# Editing a nanobody against SsrA-binding protein

The target is SsrA-binding protein from Buchnera aphidicola subsp. Baizongia pistaciae, a partner of tmRNA in rescuing stalled ribosomes. The binding site spans strands, helices and loops, mixing hydrophobic side chains with lysines and exposed backbone.

Target sequence: MKRNSNRKPNEICINRKAKYSFSIKETFEAGIVLLGWEVKSVRCGKINISNSYISLKNGEMYLVNSQFDPISKSNLYITYECNRIKKILLRKREITYLYSKLYKSHLTIIVLSIFFKKQWCKVKIGIAKGKTIKDKREHKKLSEWKKTQNRFVKRIRH

Starting nanobody: ELQLVESGGGLVQAGGSLTVSCAASGFTFDLFIMGWSRQAPGKERELVAYILFLGQANYEDTVKGRFTISRDNAKNTLYLQMNSLKPEDTAMYYCARIDLFNLRPLYWGQGTQVTVSG

Computed backbone of the complex, before any changes:
Amino acid sequence: MKRNSNRKPNEICINRKAKYSFSIKETFEAGIVLLGWEVKSVRCGKINISNSYISLKNGEMYLVNSQFDPISKSNLYITYECNRIKKILLRKREITYLYSKLYKSHLTIIVLSIFFKKQWCKVKIGIAKGKTIKDKREHKKLSEWKKTQNRFVKRIRH
Amino acid sequence: ELQLVESGGGLVQAGGSLTVSCAASGFTFDLFIMGWSRQAPGKERELVAYILFLGQANYEDTVKGRFTISRDNAKNTLYLQMNSLKPEDTAMYYCARIDLFNLRPLYWGQGTQVTVSG
């Protein structure tokens, strides 16, 4: 156990792709509204935020493209939607600021990590420049010739 | 059930214009990054344009200035207006939800064929 007991029994799920894929300009700490079984998934590290980002709609913020895998599906009355859209909680001033930064710009908001601060589940989010199609092509090297139909992700519910 | 249904493809002469559209259902369309990919016969699928949830667009260099991607969030519809079409634009065009990190399709439709003659 680490000496800093304020982090027990907290886990940090880090979006490892974020630092390799984006230049992060600013960061914010935000809350996230989770279902009970989703909280358990975070504690057990059964989540994937590597493809996720934050969208804004009607003055509110949402986490999209996350995957939370249930620890158990024993409750027959619960629908376990693994990629449910999740509400992100931030002060109104910060949401207004983020909207103004994104408006008419090619900036995006990505999830850097998800963690517990005492009893509350929090997310670290960051403003980043969106990738261009040119950037993707310039990043291609020998692997460009290997691009095949198998690289396209099929729909999860195909 | 998540569905993406493309339409509007067809045969057009070089220099002409065509708009393809994509009807989306089964998800909250306006929260997602959307895009158009295409695959010509014997070639790998390539992303030609994508659009962020606030409407900011990005284009592949060979279509920039000729193609316009847009979205109508009220109608859950994605569009690709294609002008000054060339024979090399001949391809099956696919509407897709796009992975932000790799610019890869995560979900896509069955496609609509665009054929440019001349």

Residues are numbered sequentially along each chain, without an antibody numbering scheme. The nanobody's CDR1 loop lies across target Tyr53 to Lys57, CDR2 reaches target Tyr99 to His106, and CDR3 meets target Phe22 and Asn51.

All structures and binding outcomes here are computed predictions, not measurements. Each trial is compared with the baseline, the best design so far.

## Trial 1: Phenylalanine 101 to tyrosine, asparagine 102 to serine

Changing phenylalanine 101 to tyrosine and asparagine 102 to serine probably lowers predicted affinity. In CDR3, Tyr101 adds hydrogen bonds to target Asn15 and the Ser52 backbone, but bonds to target Lys131 and Lys136 disappear and the pose shifts. Neither edit is kept.

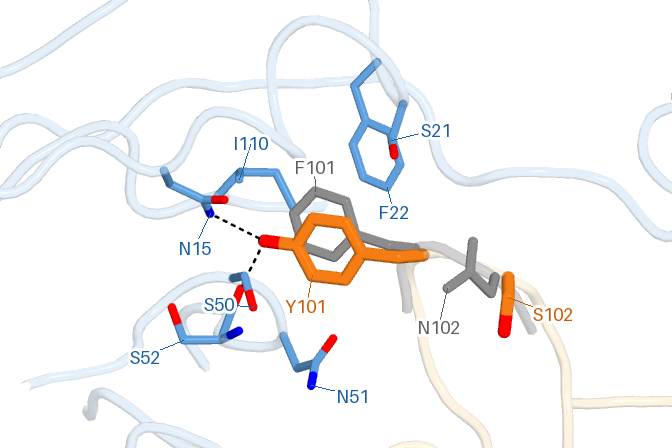
Phenylalanine 101 to tyrosine and asparagine 102 to serine (old side chains gray, new orange), near target Asn15 and Phe22 (blue). The close-ups each come from a single predicted structure, whose polar contacts are dashed; the text goes by what most predictions agree on, which may be fewer bonds.

## Trial 2: Aspartate 99 to asparagine, phenylalanine 101 to tyrosine

Pairing aspartate 99 to asparagine with phenylalanine 101 to tyrosine makes the modelled interaction far weaker. The nanobody cannot be placed reliably, so contacts offer no explanation. The starting design remains the baseline.

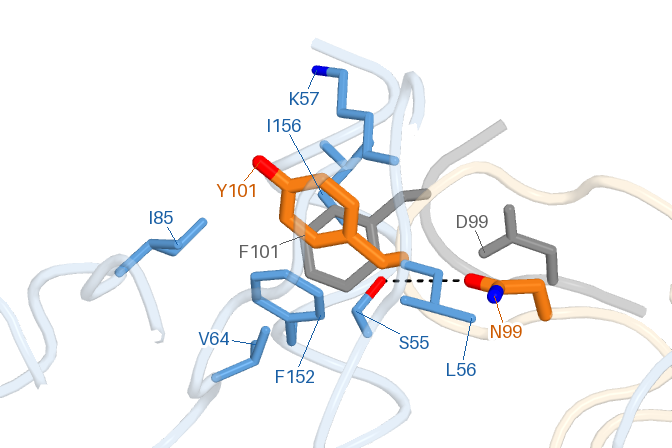
Aspartate 99 to asparagine and phenylalanine 101 to tyrosine, with the old binder overlaid on the new pose near target Lys57 and Val64.

## Trial 3: Isoleucine 33 to valine, glutamine 56 to glycine

Changing isoleucine 33 to valine and glutamine 56 to glycine raises predicted affinity. Val33 preserves CDR1's contacts with target Tyr53. Gly56 gives up hydrogen bonds to the target backbone, while nearby binder Leu54 gains packing against target Tyr103 and a backbone bond to target Lys104. Glycine may let CDR2 settle closer, though the two edits' effects cannot be separated. Both enter the baseline.

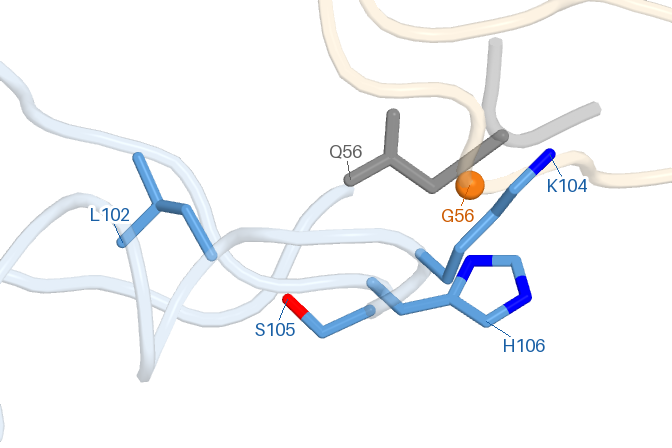
Glutamine 56 to glycine, near target Lys104 and Ser105.

## Trial 4: Glycine 56 to threonine

The modelled interaction weakens on changing glycine 56 to threonine. Threonine bonds to the backbone of target Ser105, but binder Tyr50, Leu52 and Phe53 each lose some packing. A branched side chain may unsettle the rest of CDR2, and glycine stays.

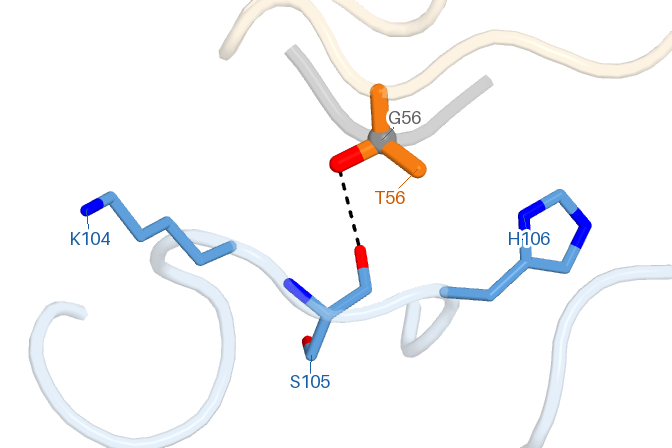
Glycine 56 to threonine, beside target Ser105 and His106.

## Trial 5: Asparagine 102 to tryptophan

Changing asparagine 102 to tryptophan is expected to reduce affinity. Asparagine only grazes target Lys136, whereas tryptophan reaches target Lys17, His139, Lys141 and Trp145. Binder Phe101, however, loses target Ile110, which may cost more than the added surface repays. The edit is dropped.

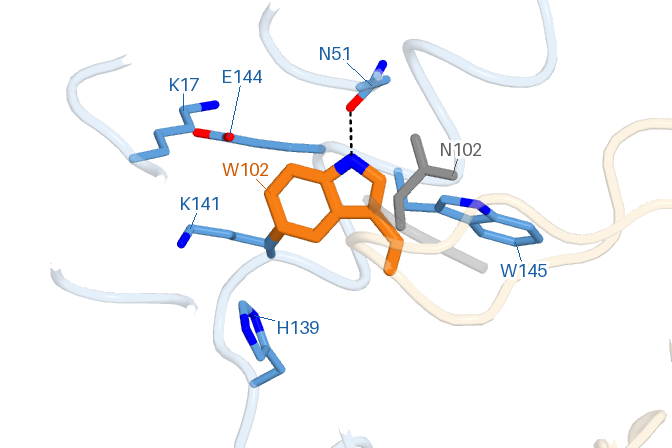
Asparagine 102 to tryptophan, near target Lys17 and Trp145.

## Trial 6: Asparagine 58 to lysine

Editing asparagine 58 to lysine leaves predicted affinity about level. This CDR2 residue trades a bond to the target backbone at Ile133 for one at Gly130, and brings positive charge near target Lys129. The baseline stands.

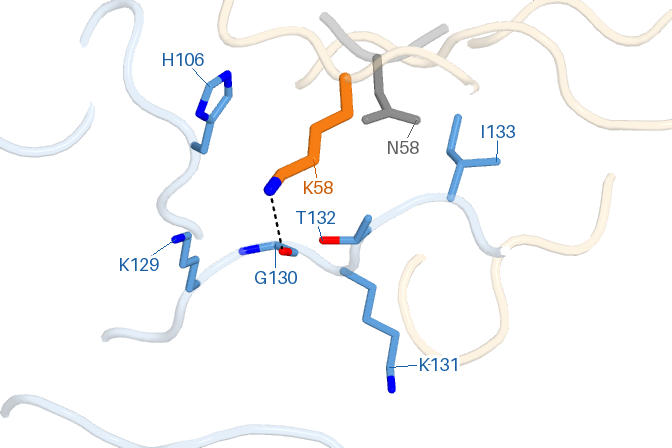
Asparagine 58 to lysine, near target Lys129, Gly130 and Ile133.

## Trial 7: Leucine 106 to histidine

Changing leucine 106 to histidine has little effect on the modelled interaction. Leucine only brushes target Asn65 and histidine finds no lasting partner, suggesting a peripheral CDR3 position. Leucine stays.

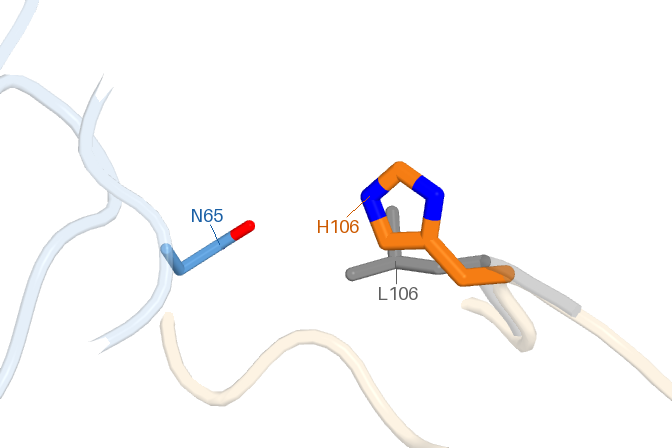
Binder leucine 106 to histidine, near target Asn65.

## Trial 8: Alanine 57 to threonine

Predicted affinity is similar after changing alanine 57 to threonine. Alanine's backbone bond to target His106 is lost, while gains and losses in neighbouring CDR2 packing may balance out. Alanine is retained.

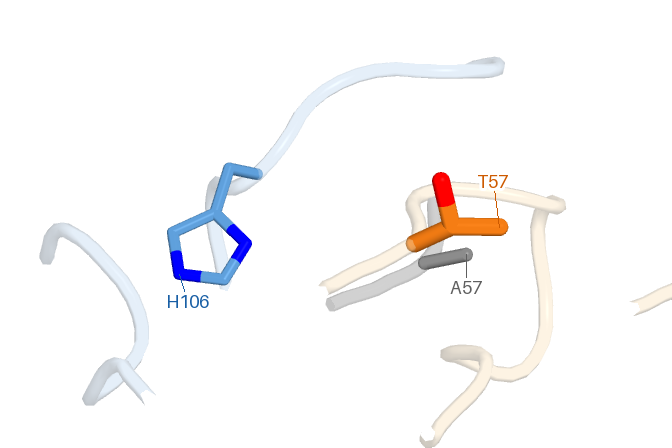
Alanine 57 to threonine, beside target His106.

## Trial 9: Glycine 56 to glutamate, phenylalanine 101 to threonine

Combining glycine 56 to glutamate with phenylalanine 101 to threonine is expected to give a weaker binder. Glutamate bonds to target Ser105 and His106, but other CDR2 packing is lost. Threonine still touches target Phe22 but lacks the ring's reach to Lys17 and Ile110. Either edit could be responsible, and neither is kept.

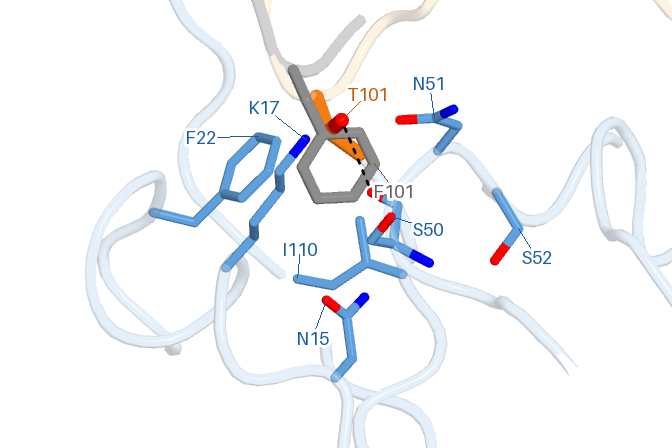
Phenylalanine 101 to threonine, near target Phe22 and Ile110.

## Trial 10: Aspartate 99 to asparagine

On its own, aspartate 99 to asparagine makes the modelled interaction stronger. The edit removes a negative charge from CDR3 with little change in shape. Both side chains only skim target Asn51, so the contacts do not explain the gain. Asn99 joins the baseline.

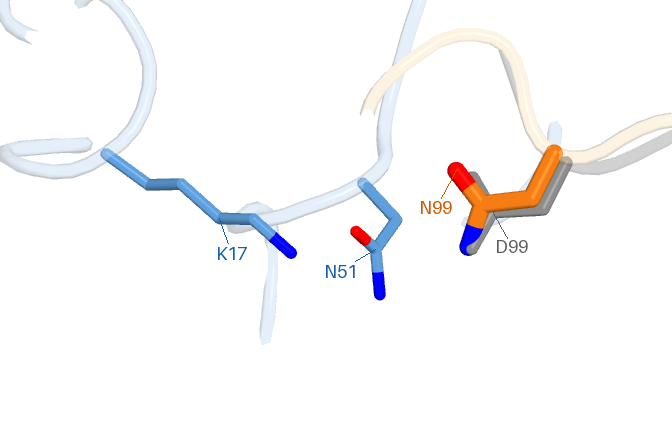
Aspartate 99 to asparagine, near target Lys17 and Asn51.

## Trial 11: Phenylalanine 101 to tyrosine, asparagine 102 to serine

On this baseline, phenylalanine 101 to tyrosine with asparagine 102 to serine leaves predicted affinity essentially unchanged. Tyrosine again bonds to target Asn15 and Ser52, serine makes only glancing contact, and binder Ala57 loses its bond to target His106. The pair is not adopted.

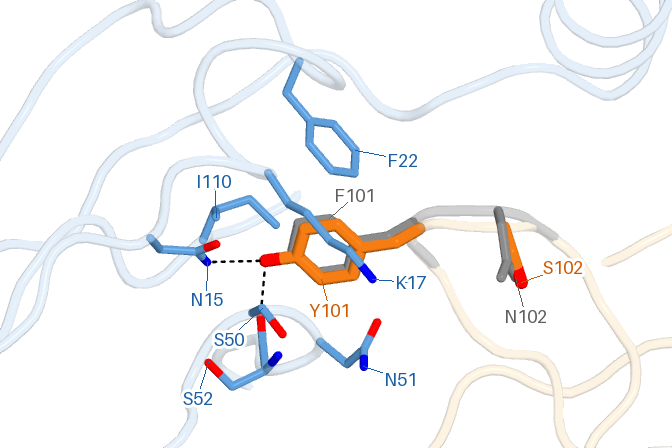
Phenylalanine 101 to tyrosine and asparagine 102 to serine, near target Asn15 and Ser52.

## Trial 12: Aspartate 30 to glutamate

The modelled interaction holds steady on changing aspartate 30 to glutamate. The longer CDR1 side chain still rests against target Lys57 but loses the salt bridge, a loss perhaps offset by new packing elsewhere. Aspartate stays.

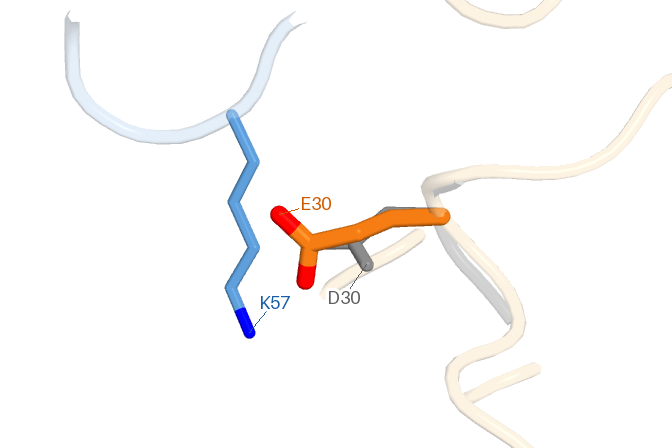
Aspartate 30 to glutamate, beside target Lys57.

## Trial 13: Glycine 56 to glutamate, alanine 57 to threonine

Together, glycine 56 to glutamate and alanine 57 to threonine are expected to reduce affinity sharply. No dependable pose emerges. Enlarging adjacent small residues may distort CDR2 near target His106, but this is conjecture. Both edits are discarded.

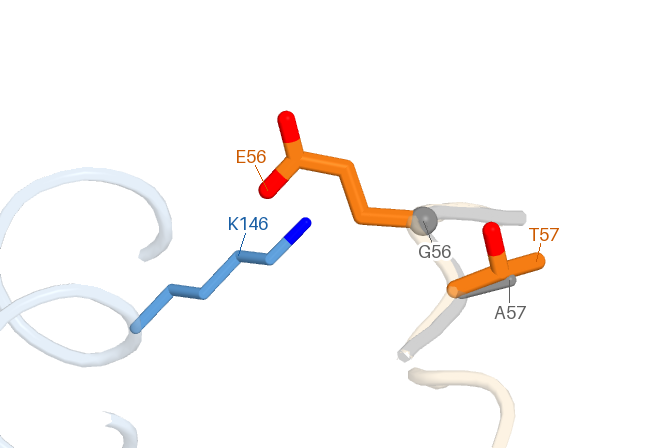
Glycine 56 to glutamate and alanine 57 to threonine, with the old binder overlaid on the new pose near target Lys146.

## Trial 14: Phenylalanine 101 to tyrosine

Made alone, phenylalanine 101 to tyrosine is expected to enhance affinity. The ring keeps its packing against target Lys17, Phe22 and Ile110, and the added hydroxyl permits hydrogen bonds to target Asn15 and the Ser52 backbone. Tyr101 enters the baseline.

Comparison with trial 11 suggests that binder Ser102 cancels this benefit. The baseline also now contains both edits from trial 2, so their effect appears to depend on the changes at binder positions 33 and 56.

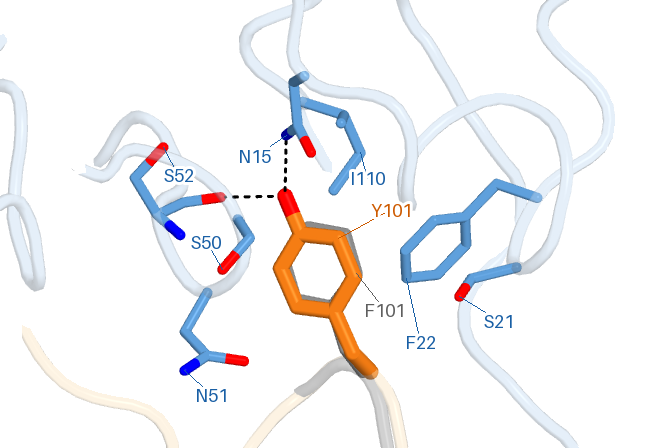
Phenylalanine 101 to tyrosine, among target Asn15, Phe22 and Ser52.

## Trial 15: Leucine 100 to methionine

Changing leucine 100 to methionine gives comparable predicted affinity. Methionine loses target Phe22 but still covers target Tyr53 and Thr108, a patch that seems to accept either hydrophobic side chain. Leucine remains.

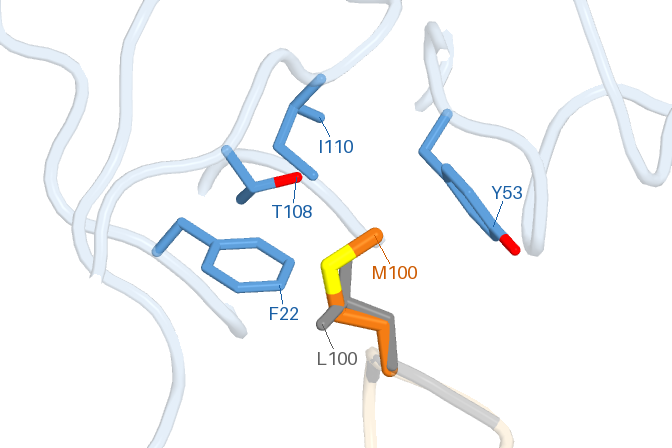
Leucine 100 to methionine, near target Phe22, Tyr53 and Thr108.

## Trial 16: Leucine 54 to threonine

Predicted affinity is lower after changing leucine 54 to threonine. Threonine bonds to the backbone of target Leu102 but loses leucine's contact with target Tyr99 and Tyr103. The polar bond apparently cannot replace packing against those rings, and leucine stays.

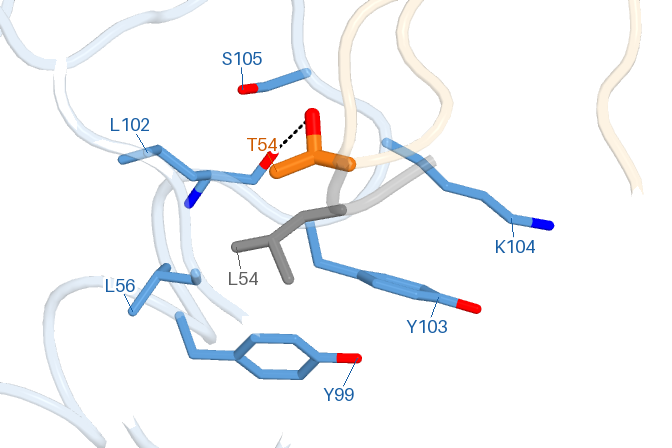
Leucine 54 to threonine, near target Tyr99, Leu102 and Tyr103.

## Trial 17: Threonine 28 to tryptophan

Editing threonine 28 to tryptophan makes the modelled interaction much weaker. Threonine hardly reaches the target, while tryptophan presses against target Lys57, Tyr62 and Ile85 in a different pose. The original arrangement may lack room for such bulk in CDR1. The edit is rejected.

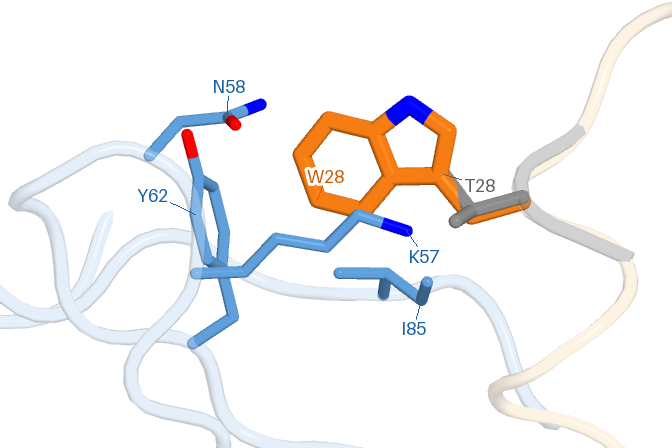
Threonine 28 to tryptophan, with the old binder overlaid on the new pose near target Lys57, Tyr62 and Ile85.

## Trial 18: Leucine 54 to asparagine, tyrosine 101 to phenylalanine

With leucine 54 to asparagine and tyrosine 101 to phenylalanine, the nanobody is expected to be a weaker binder. Asn54 exchanges hydrophobic packing for hydrogen bonds around target Ser105, while Phe101 loses the bonds to target Asn15 and Ser52. Trials 14 and 16 suggest that both edits contribute. Neither is kept.

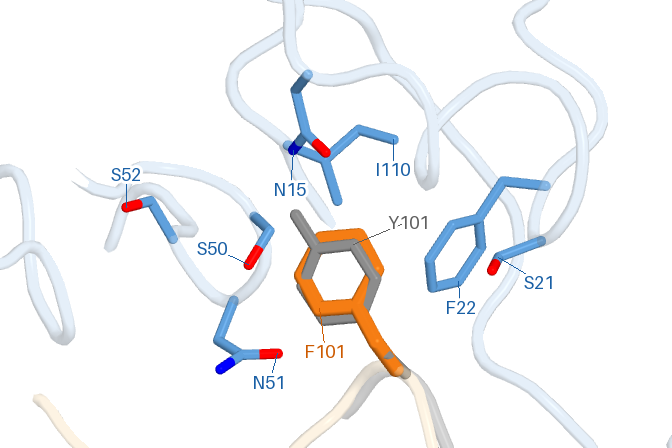
Tyrosine 101 to phenylalanine, near target Asn15, Phe22 and Ser52.

## The final design: Val33, Gly56, Asn99 and Tyr101

The best design comes from trial 14, with far higher predicted affinity than the start and a confidently modelled interface. It carries isoleucine 33 to valine, glutamine 56 to glycine, aspartate 99 to asparagine and phenylalanine 101 to tyrosine.

Final nanobody: ELQLVESGGGLVQAGGSLTVSCAASGFTFDLFVMGWSRQAPGKERELVAYILFLGGANYEDTVKGRFTISRDNAKNTLYLQMNSLKPEDTAMYYCARINLYNLRPLYWGQGTQVTVSG

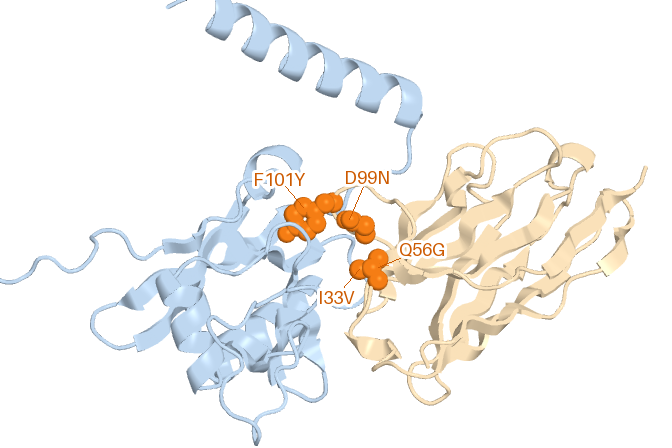
The final complex, target pale blue and binder pale orange, with side chains that differ from the start as orange spheres.

## What this target wants from a binder

In CDR3, the predictions favor tyrosine at 101, whose ring lies against target Phe22 and Ile110 while its hydroxyl finds polar partners. They also favor neutral asparagine at 99 and accept leucine or methionine at 100. In CDR2, they favor hydrophobic leucine at 54, against target Tyr99 and Tyr103, and glycine at 56. Binder Leu31, Phe32 and Phe53 supply further packing on the target's strands, though no trial varies them.

The predictions argue against tryptophan at binder positions 28 and 102, small polar residues at 54, and larger residues at 56. New contacts tend not to help when they displace existing hydrophobic packing, and an edit that fails on one baseline can merit retesting on another.